A phenylalanine stands out among the alanines and leucines of a largely helical, mostly nonpolar patch on the SCP2 domain-containing protein from Pyrobaculum. That protein is the target, and the binder is an 81-residue minibinder. Every structure and binding effect described here is computed, and none of these binders has been made or assayed.

Target sequence: MFKPTQGWASGLCKNLQYEGAEGVFVIRAVNAPLEISKTGVLTLLLEFVGGKCSRALLAEGDQNGDYIIEGNYDVFMKIFEGSLPAFAAFALGKIRLVKGSLSRLADYMPLALAIVEEARRVAGYK

Starting binder: MDAEDAIIFIYERAMRILERRIRDERERRELRREIEEKFSRLLELVDEGDDGGPSPEFLELFAEIDELALRMLKVKERQNR

In the starting model, the binder meets the target mainly through its first and third helices. Helix 1 lies against the target's Phe87, Phe90, Ala91 and the stretch from Leu102 to Pro110, while helix 3 covers the target's Pro85, Phe87, Leu92 and Leu113, among others. Each candidate makes one substitution in the running best, which is initially the starting binder.

## Candidate 1: A3S

A3S leaves predicted affinity about where it was. The binder's Ala3, early in helix 1, only grazes the target's Ala91, and serine forms a hydrogen bond to that residue's backbone. A bond at the edge of an interface competes with water, which may be why it brings no clear gain. Ala3 stays.

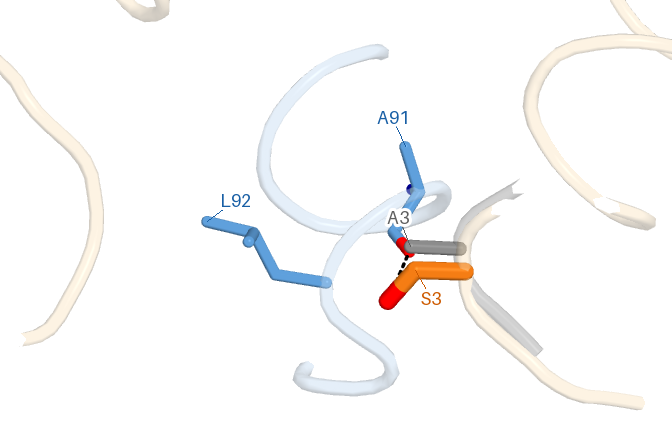
A3S beside the target's Ala91 and Leu92, with the old side chain in gray, the new one in orange and target residues in blue. In every panel, a dashed line is a polar contact in that particular model; a bond that most other predictions lack is treated as absent in the text.

## Candidate 2: M1R

With M1R, the predicted effect is neutral, and the substitution is dropped. Met1, at the binder's N-terminus, rests on the target's Phe90, whereas arginine finds no lasting partner. Elsewhere, the binder's Ala69 picks up the target's Leu113. Either these changes offset each other or the terminal contact is worth little.

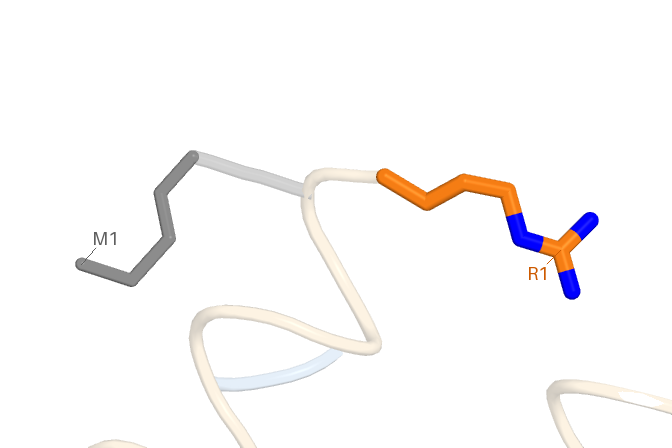
M1R, with the old binder laid onto the new pose and no target residue near enough to draw.

## Candidate 3: I10V

I10V is predicted to bind more weakly. The binder's Ile10, in helix 1, lies against the target's Phe87, Phe90 and Met109. Valine, a carbon shorter, keeps the aromatic rings but loses the methionine, probably leaving this nonpolar hollow underfilled. New contacts from the binder's Phe9 to the target's Phe90, and from the binder's Arg16 to the target's Asp107, do not compensate. Isoleucine is kept.

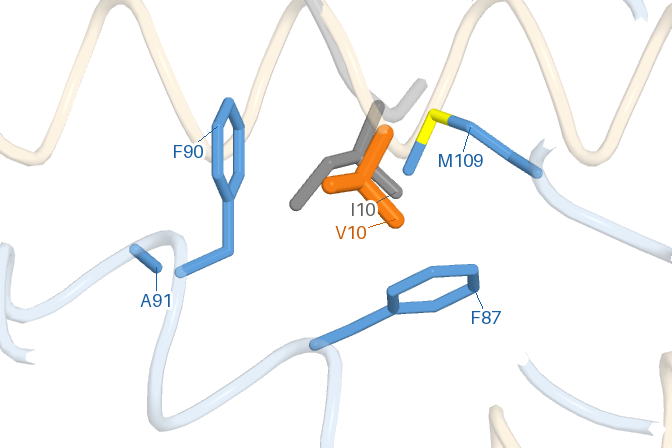
I10V among the target's Phe87, Phe90, Ala91 and Met109.

## Candidate 4: R16W

The modelled interface is no better or worse with R16W. In the running best, Arg16 of helix 1 just brushes the target's Asp107, and tryptophan has no persistent contact with the target. A large ring presumably adds little where it has no surface to cover, and it is not carried forward.

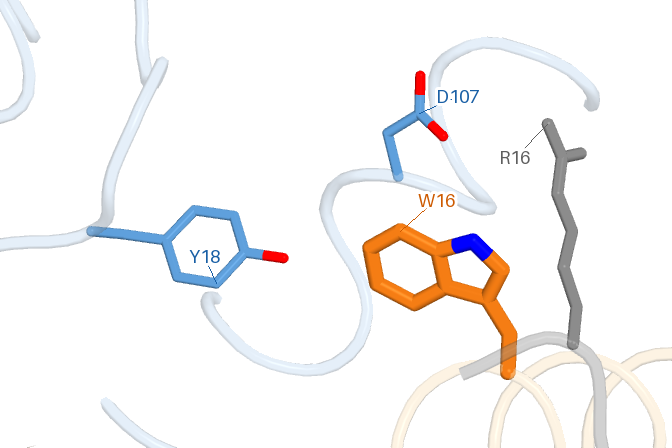
R16W near the target's Tyr18 and Asp107.

## Candidate 5: A6E

Predicted affinity falls with A6E, so alanine remains. The binder's Ala6, in helix 1, sits against the target's Phe90 and Ala91. Glutamate touches the same residues, but the binder's Met1 comes away from Phe90. The likely cost is a longer, charged side chain on a nonpolar surface that a methyl group already fits.

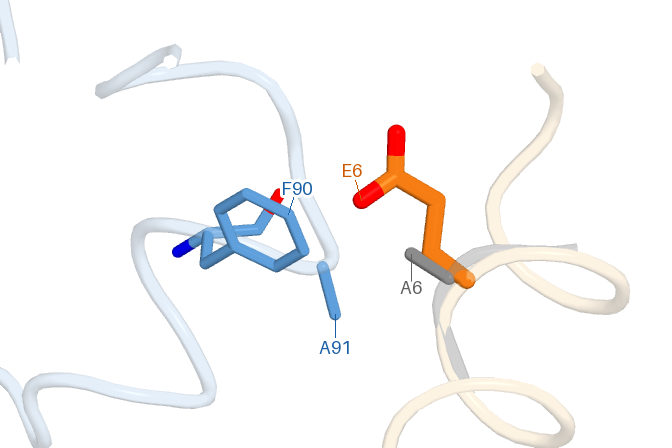
A6E against the target's Phe90 and Ala91.

## Candidate 6: F62E

F62E is predicted to destabilize the complex severely and is discarded. The binder's Phe62, in helix 3, nestles among the target's Pro85, Phe87, Ala88 and Ala91. The glutamate variant yields no reliable pose, so its contacts cannot be read. It plausibly suffers both from losing the ring and from placing a charge in nonpolar surroundings.

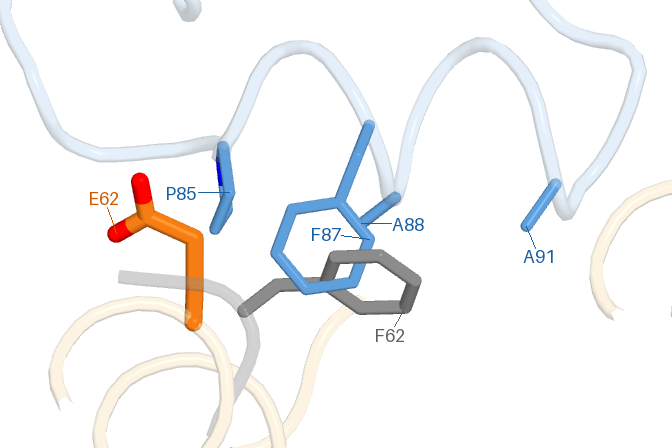
F62E with the target's Pro85, Phe87, Ala88 and Ala91.

## Candidate 7: I10L

Predicted affinity rises with I10L, which becomes the running best. Like isoleucine, the binder's Leu10 contacts the target's Phe87, Phe90 and Met109. Elsewhere, the binder's Phe9, Ala69 and Lys76 gain the target's Phe90, Leu113 and Glu19, respectively. The Phe9 and Ala69 contacts have also appeared in candidates that brought no gain, so they are an incomplete explanation. Leucine branches farther from the backbone and favors a helix more, and it may simply sit better here.

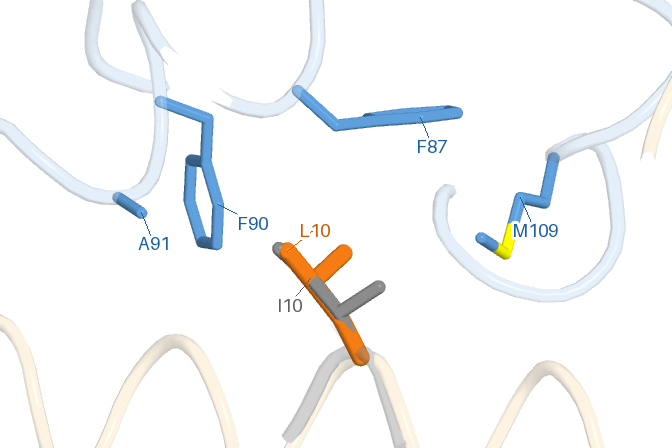
I10L among the target's Phe87, Phe90, Ala91 and Met109.

## Candidate 8: A63L

For A63L, the predicted effect is strongly negative. The binder's Ala63, in helix 3, makes only glancing contact with the target's Pro85, and with leucine the complex can no longer be modelled with confidence. The slight original contact does not explain so large a loss, though there may be no room for a bigger side chain. Ala63 is retained.

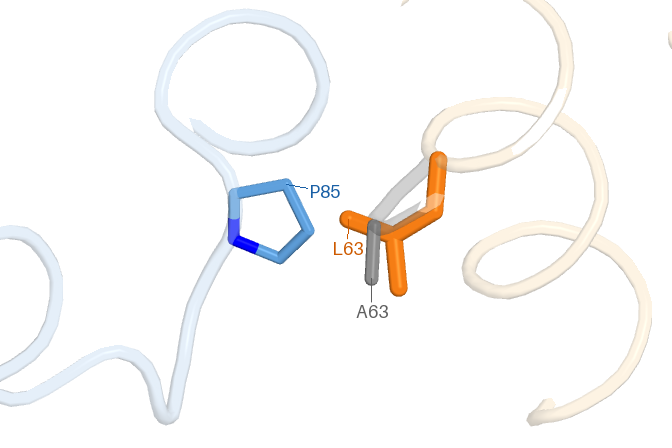
A63L beside the target's Pro85.

## Candidate 9: F62Y

The modelled interface deteriorates sharply with F62Y, and phenylalanine stays. Tyrosine adds only a hydroxyl to the binder's ring, yet the packing against the target's Pro85, Phe87, Ala88 and Ala91 gives way to an uncertain pose. Together with the glutamate result, this suggests a snug, nonpolar pocket that cannot accommodate a polar tip.

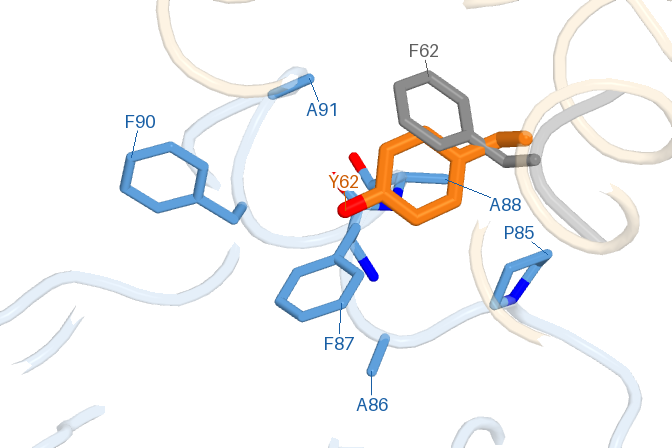
F62Y laid onto the earlier design's pose, with the target's Pro85, Phe87, Ala88, Phe90 and Ala91.

## Candidate 10: R13K

R13K is predicted to bind about as tightly as the running best and is not adopted. The binder's Arg13, in helix 1, lies along the target's Ser103 and Ala106 and forms a salt bridge with Asp107. Lysine keeps only the Ala106 contact. The bridge therefore appears to contribute little, as is common for ion pairs exposed to water.

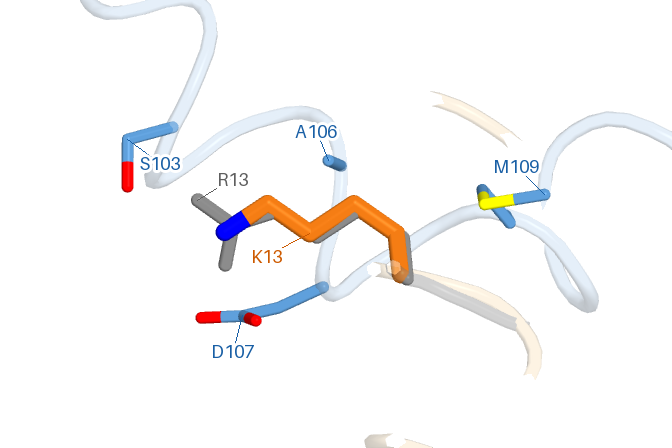
R13K near the target's Ser103, Ala106, Asp107 and Met109.

## Candidate 11: S40G

S40G has no appreciable predicted effect. Position 40 lies in the binder's helix 2, where neither serine nor glycine keeps any contact with the target. Glycine generally makes a helix less stable, but no such cost shows in this comparison. The running best keeps serine.

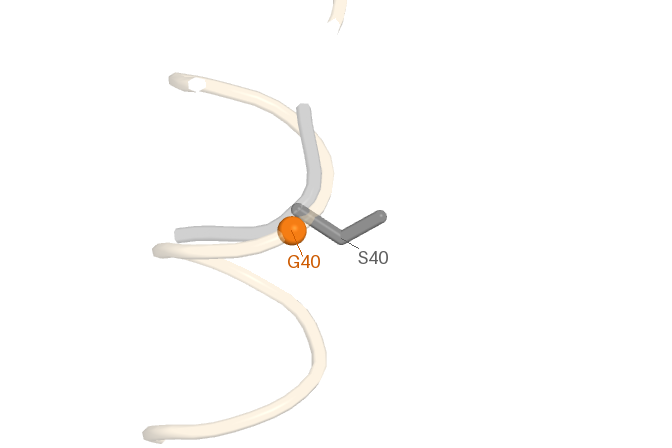
S40G, with no target residue close enough to be shown.

## Candidate 12: R13E

Reversing the charge with R13E leaves predicted affinity essentially unchanged, and arginine stays. Glutamate gives up the target's Ser103 and Asp107, keeps Ala106 and adds Met109, while the binder's Arg16 takes over the salt bridge to Asp107. The binder's Ala14 and Ile17 lose the target's Met109, and the binder's Asp66 loses its hydrogen bond to the backbone of the target's Ala86. Arginine, lysine and glutamate all touch Ala106, so the nonpolar stem at position 13 may matter more than the charge.

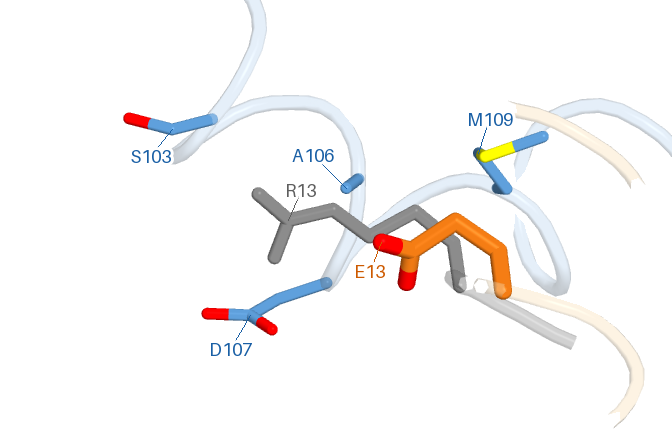
R13E near the target's Ser103, Ala106, Asp107 and Met109.

## Candidate 13: L70W

Predicted affinity falls steeply with L70W, which is set aside. The binder's Leu70, in helix 3, fits against Leu113, Ala114 and Glu117 on a helix of the target. Tryptophan leaves no dependable pose to inspect. Its rigid double ring is probably too bulky for the space between these helices.

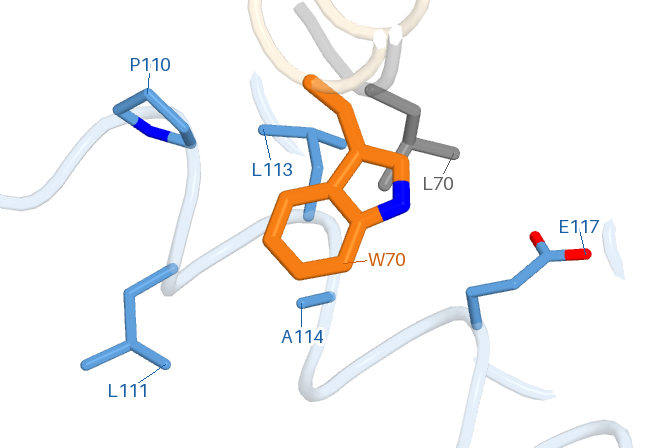
L70W laid onto the earlier design's pose, with the target's Pro110, Leu111, Leu113, Ala114 and Glu117.

## Candidate 14: L70Y

L70Y is predicted to bind far more weakly, so leucine remains. Where the binder's Leu70 meets the target's Leu113, Ala114 and Glu117, tyrosine also produces an unresolved pose. The shared result for tyrosine and tryptophan suggests that this spot suits a compact aliphatic side chain better than a large ring.

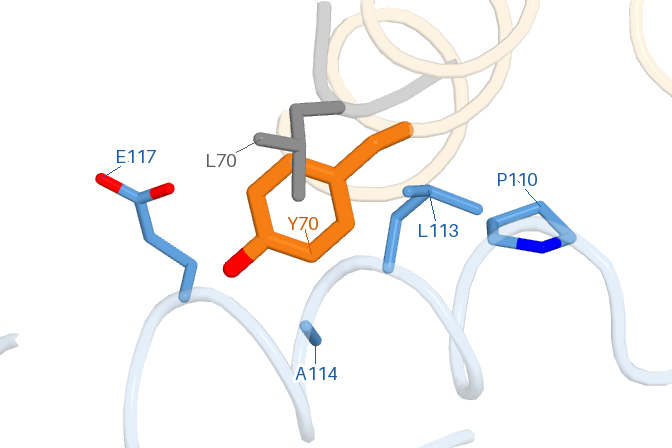
L70Y laid onto the earlier design's pose, with the target's Pro110, Leu113, Ala114 and Glu117.

## Candidate 15: L10R

With L10R, the modelled interface deteriorates drastically. The binder's Leu10 is enclosed by the target's Phe87, Phe90 and Met109, and the arginine variant has no trustworthy placement on the target. A long, charged side chain would have to shed its water to enter this hollow, probably without finding a compensating partner. Leu10 is kept.

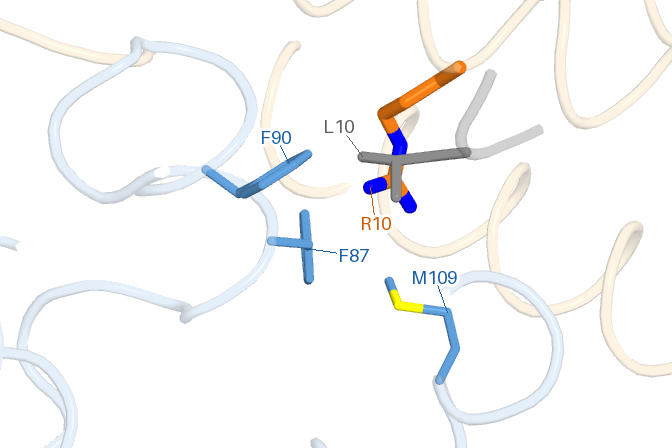
L10R with the target's Phe87, Phe90 and Met109.

## Candidate 16: L73K

The predicted effect of L73K is roughly neutral, and it is not taken up. The binder's Leu73, in helix 3, touches the target's Tyr18 and Pro110. Lysine keeps both, adds Ala114 and hydrogen-bonds to the backbone of Gln17. The binder's Arg21 gains a hydrogen bond to the backbone of the target's Glu19, while the binder's Lys76 loses contact with that residue. The cost of partly burying a charge may cancel the added contacts.

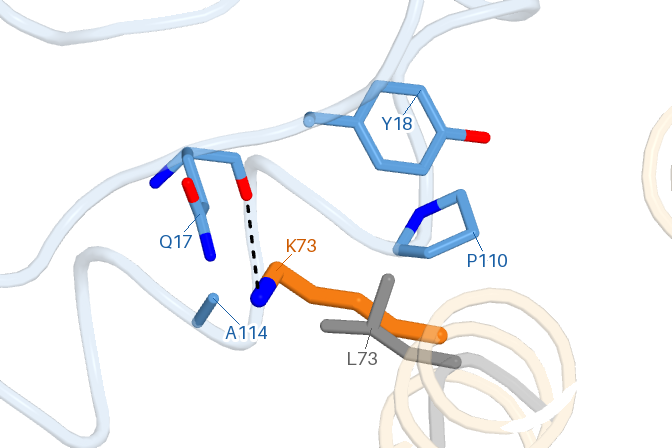
L73K among the target's Gln17, Tyr18, Pro110 and Ala114.

## Candidate 17: A6Q

A6Q is predicted to destabilize the complex, and alanine again stays. Glutamine at the binder's position 6 still contacts the target's Phe90 and Ala91, so no lost contact accounts for the decline. Because this neutral side chain is unfavorable, as glutamate is, size or polarity is a likelier cause than charge alone.

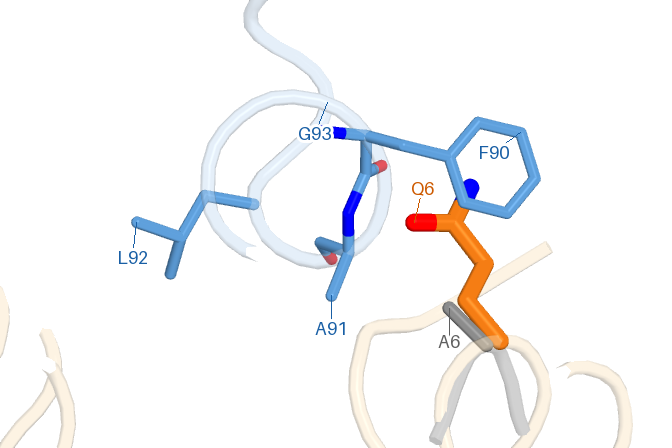
A6Q near the target's Phe90, Ala91, Leu92 and Gly93.

## Candidate 18: A3V

A3V is predicted to bind more tightly and joins Leu10 in the running best. The binder's Ala3 skims the target's Ala91, and valine lightly touches both Ala91 and Leu92. Such faint contacts explain the gain only in part. Since serine makes no difference here, a little more nonpolar cover may be more useful at this edge than a hydrogen bond.

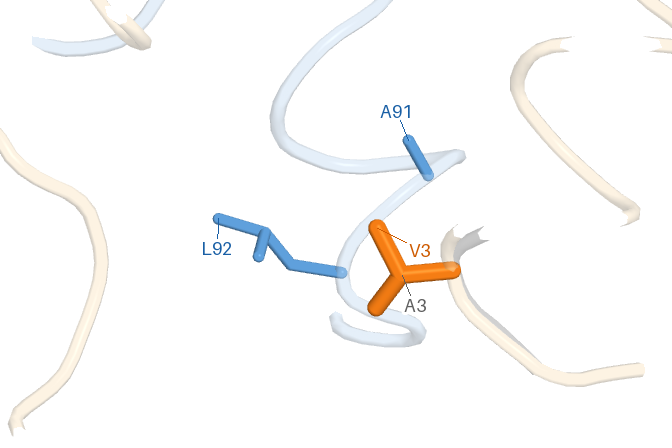
A3V beside the target's Ala91 and Leu92.

## Candidate 19: L73Y

The modelled interface improves with L73Y, and the substitution is kept. The binder's Tyr73 retains leucine's contacts with the target's Tyr18 and Pro110, extends to Gln17, Leu111 and Ala114, and hydrogen-bonds to the Gln17 backbone. Lysine makes that bond too without a gain, so the broader, uncharged ring is the more likely advantage. Elsewhere, the binder's Val3 settles onto the target's Ala91, and the binder's Asp66 rests on the target's Ala86 and bonds to the backbone of its Phe87. The contact between the binder's Lys76 and the target's Glu19 drops out in this comparison.

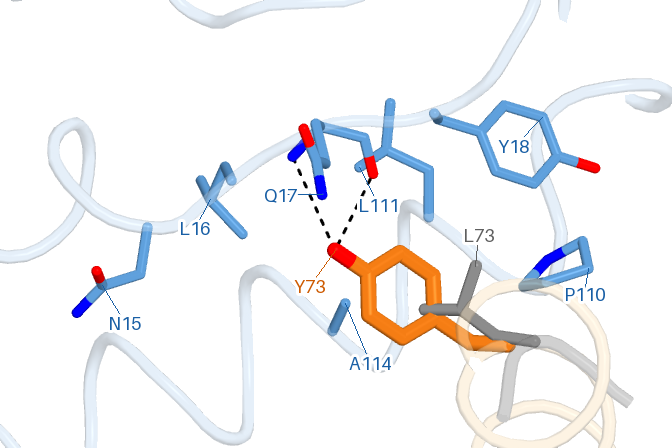
L73Y among the target's Gln17, Tyr18, Pro110, Leu111 and Ala114.

## What the target asks of a binder

The best design overall carries A3V, I10L and L73Y. It has a confidently modelled interface and is predicted to bind far more tightly than the starting binder.

Final binder: MDVEDAIIFLYERAMRILERRIRDERERRELRREIEEKFSRLLELVDEGDDGGPSPEFLELFAEIDELALRMYKVKERQNR

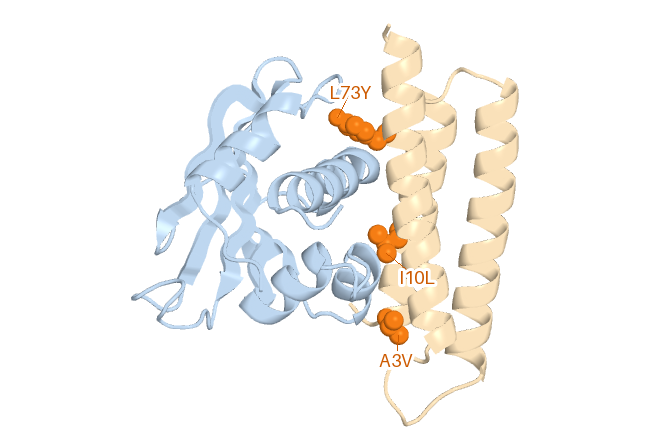
The whole final complex, with the target in pale blue, the binder in pale orange and the side chains that differ from the start as orange spheres.

The predictions favor a closely fitted nonpolar core around the target's Phe87. At binder position 10, leucine suits the hollow formed by the target's Phe87, Phe90 and Met109 better than isoleucine, while valine is worse and arginine far worse. Phenylalanine is favored at binder position 62, against the target's Pro85, Phe87, Ala88 and Ala91, and leucine at 70, against the target's Leu113, Ala114 and Glu117. Alanine is preferred at binder positions 6 and 63.

The modelled gains at the margins come from added surface: valine at binder position 3, over the target's Ala91, and tyrosine at 73, spanning the target's Gln17 loop and Pro110 helix. Binder positions 1, 13, 16 and 40 tolerate the substitutions tried, and the salt bridge from the binder's Arg13 appears dispensable. In the final model, the binder's Phe9, Ile17, Phe58 and Asp66 also contact the target, but their individual value is untested.

The predictions argue against charge at binder positions 10 and 62, even an added hydroxyl at 62, long polar side chains at 6, extra bulk at 63 and large aromatic rings at 70.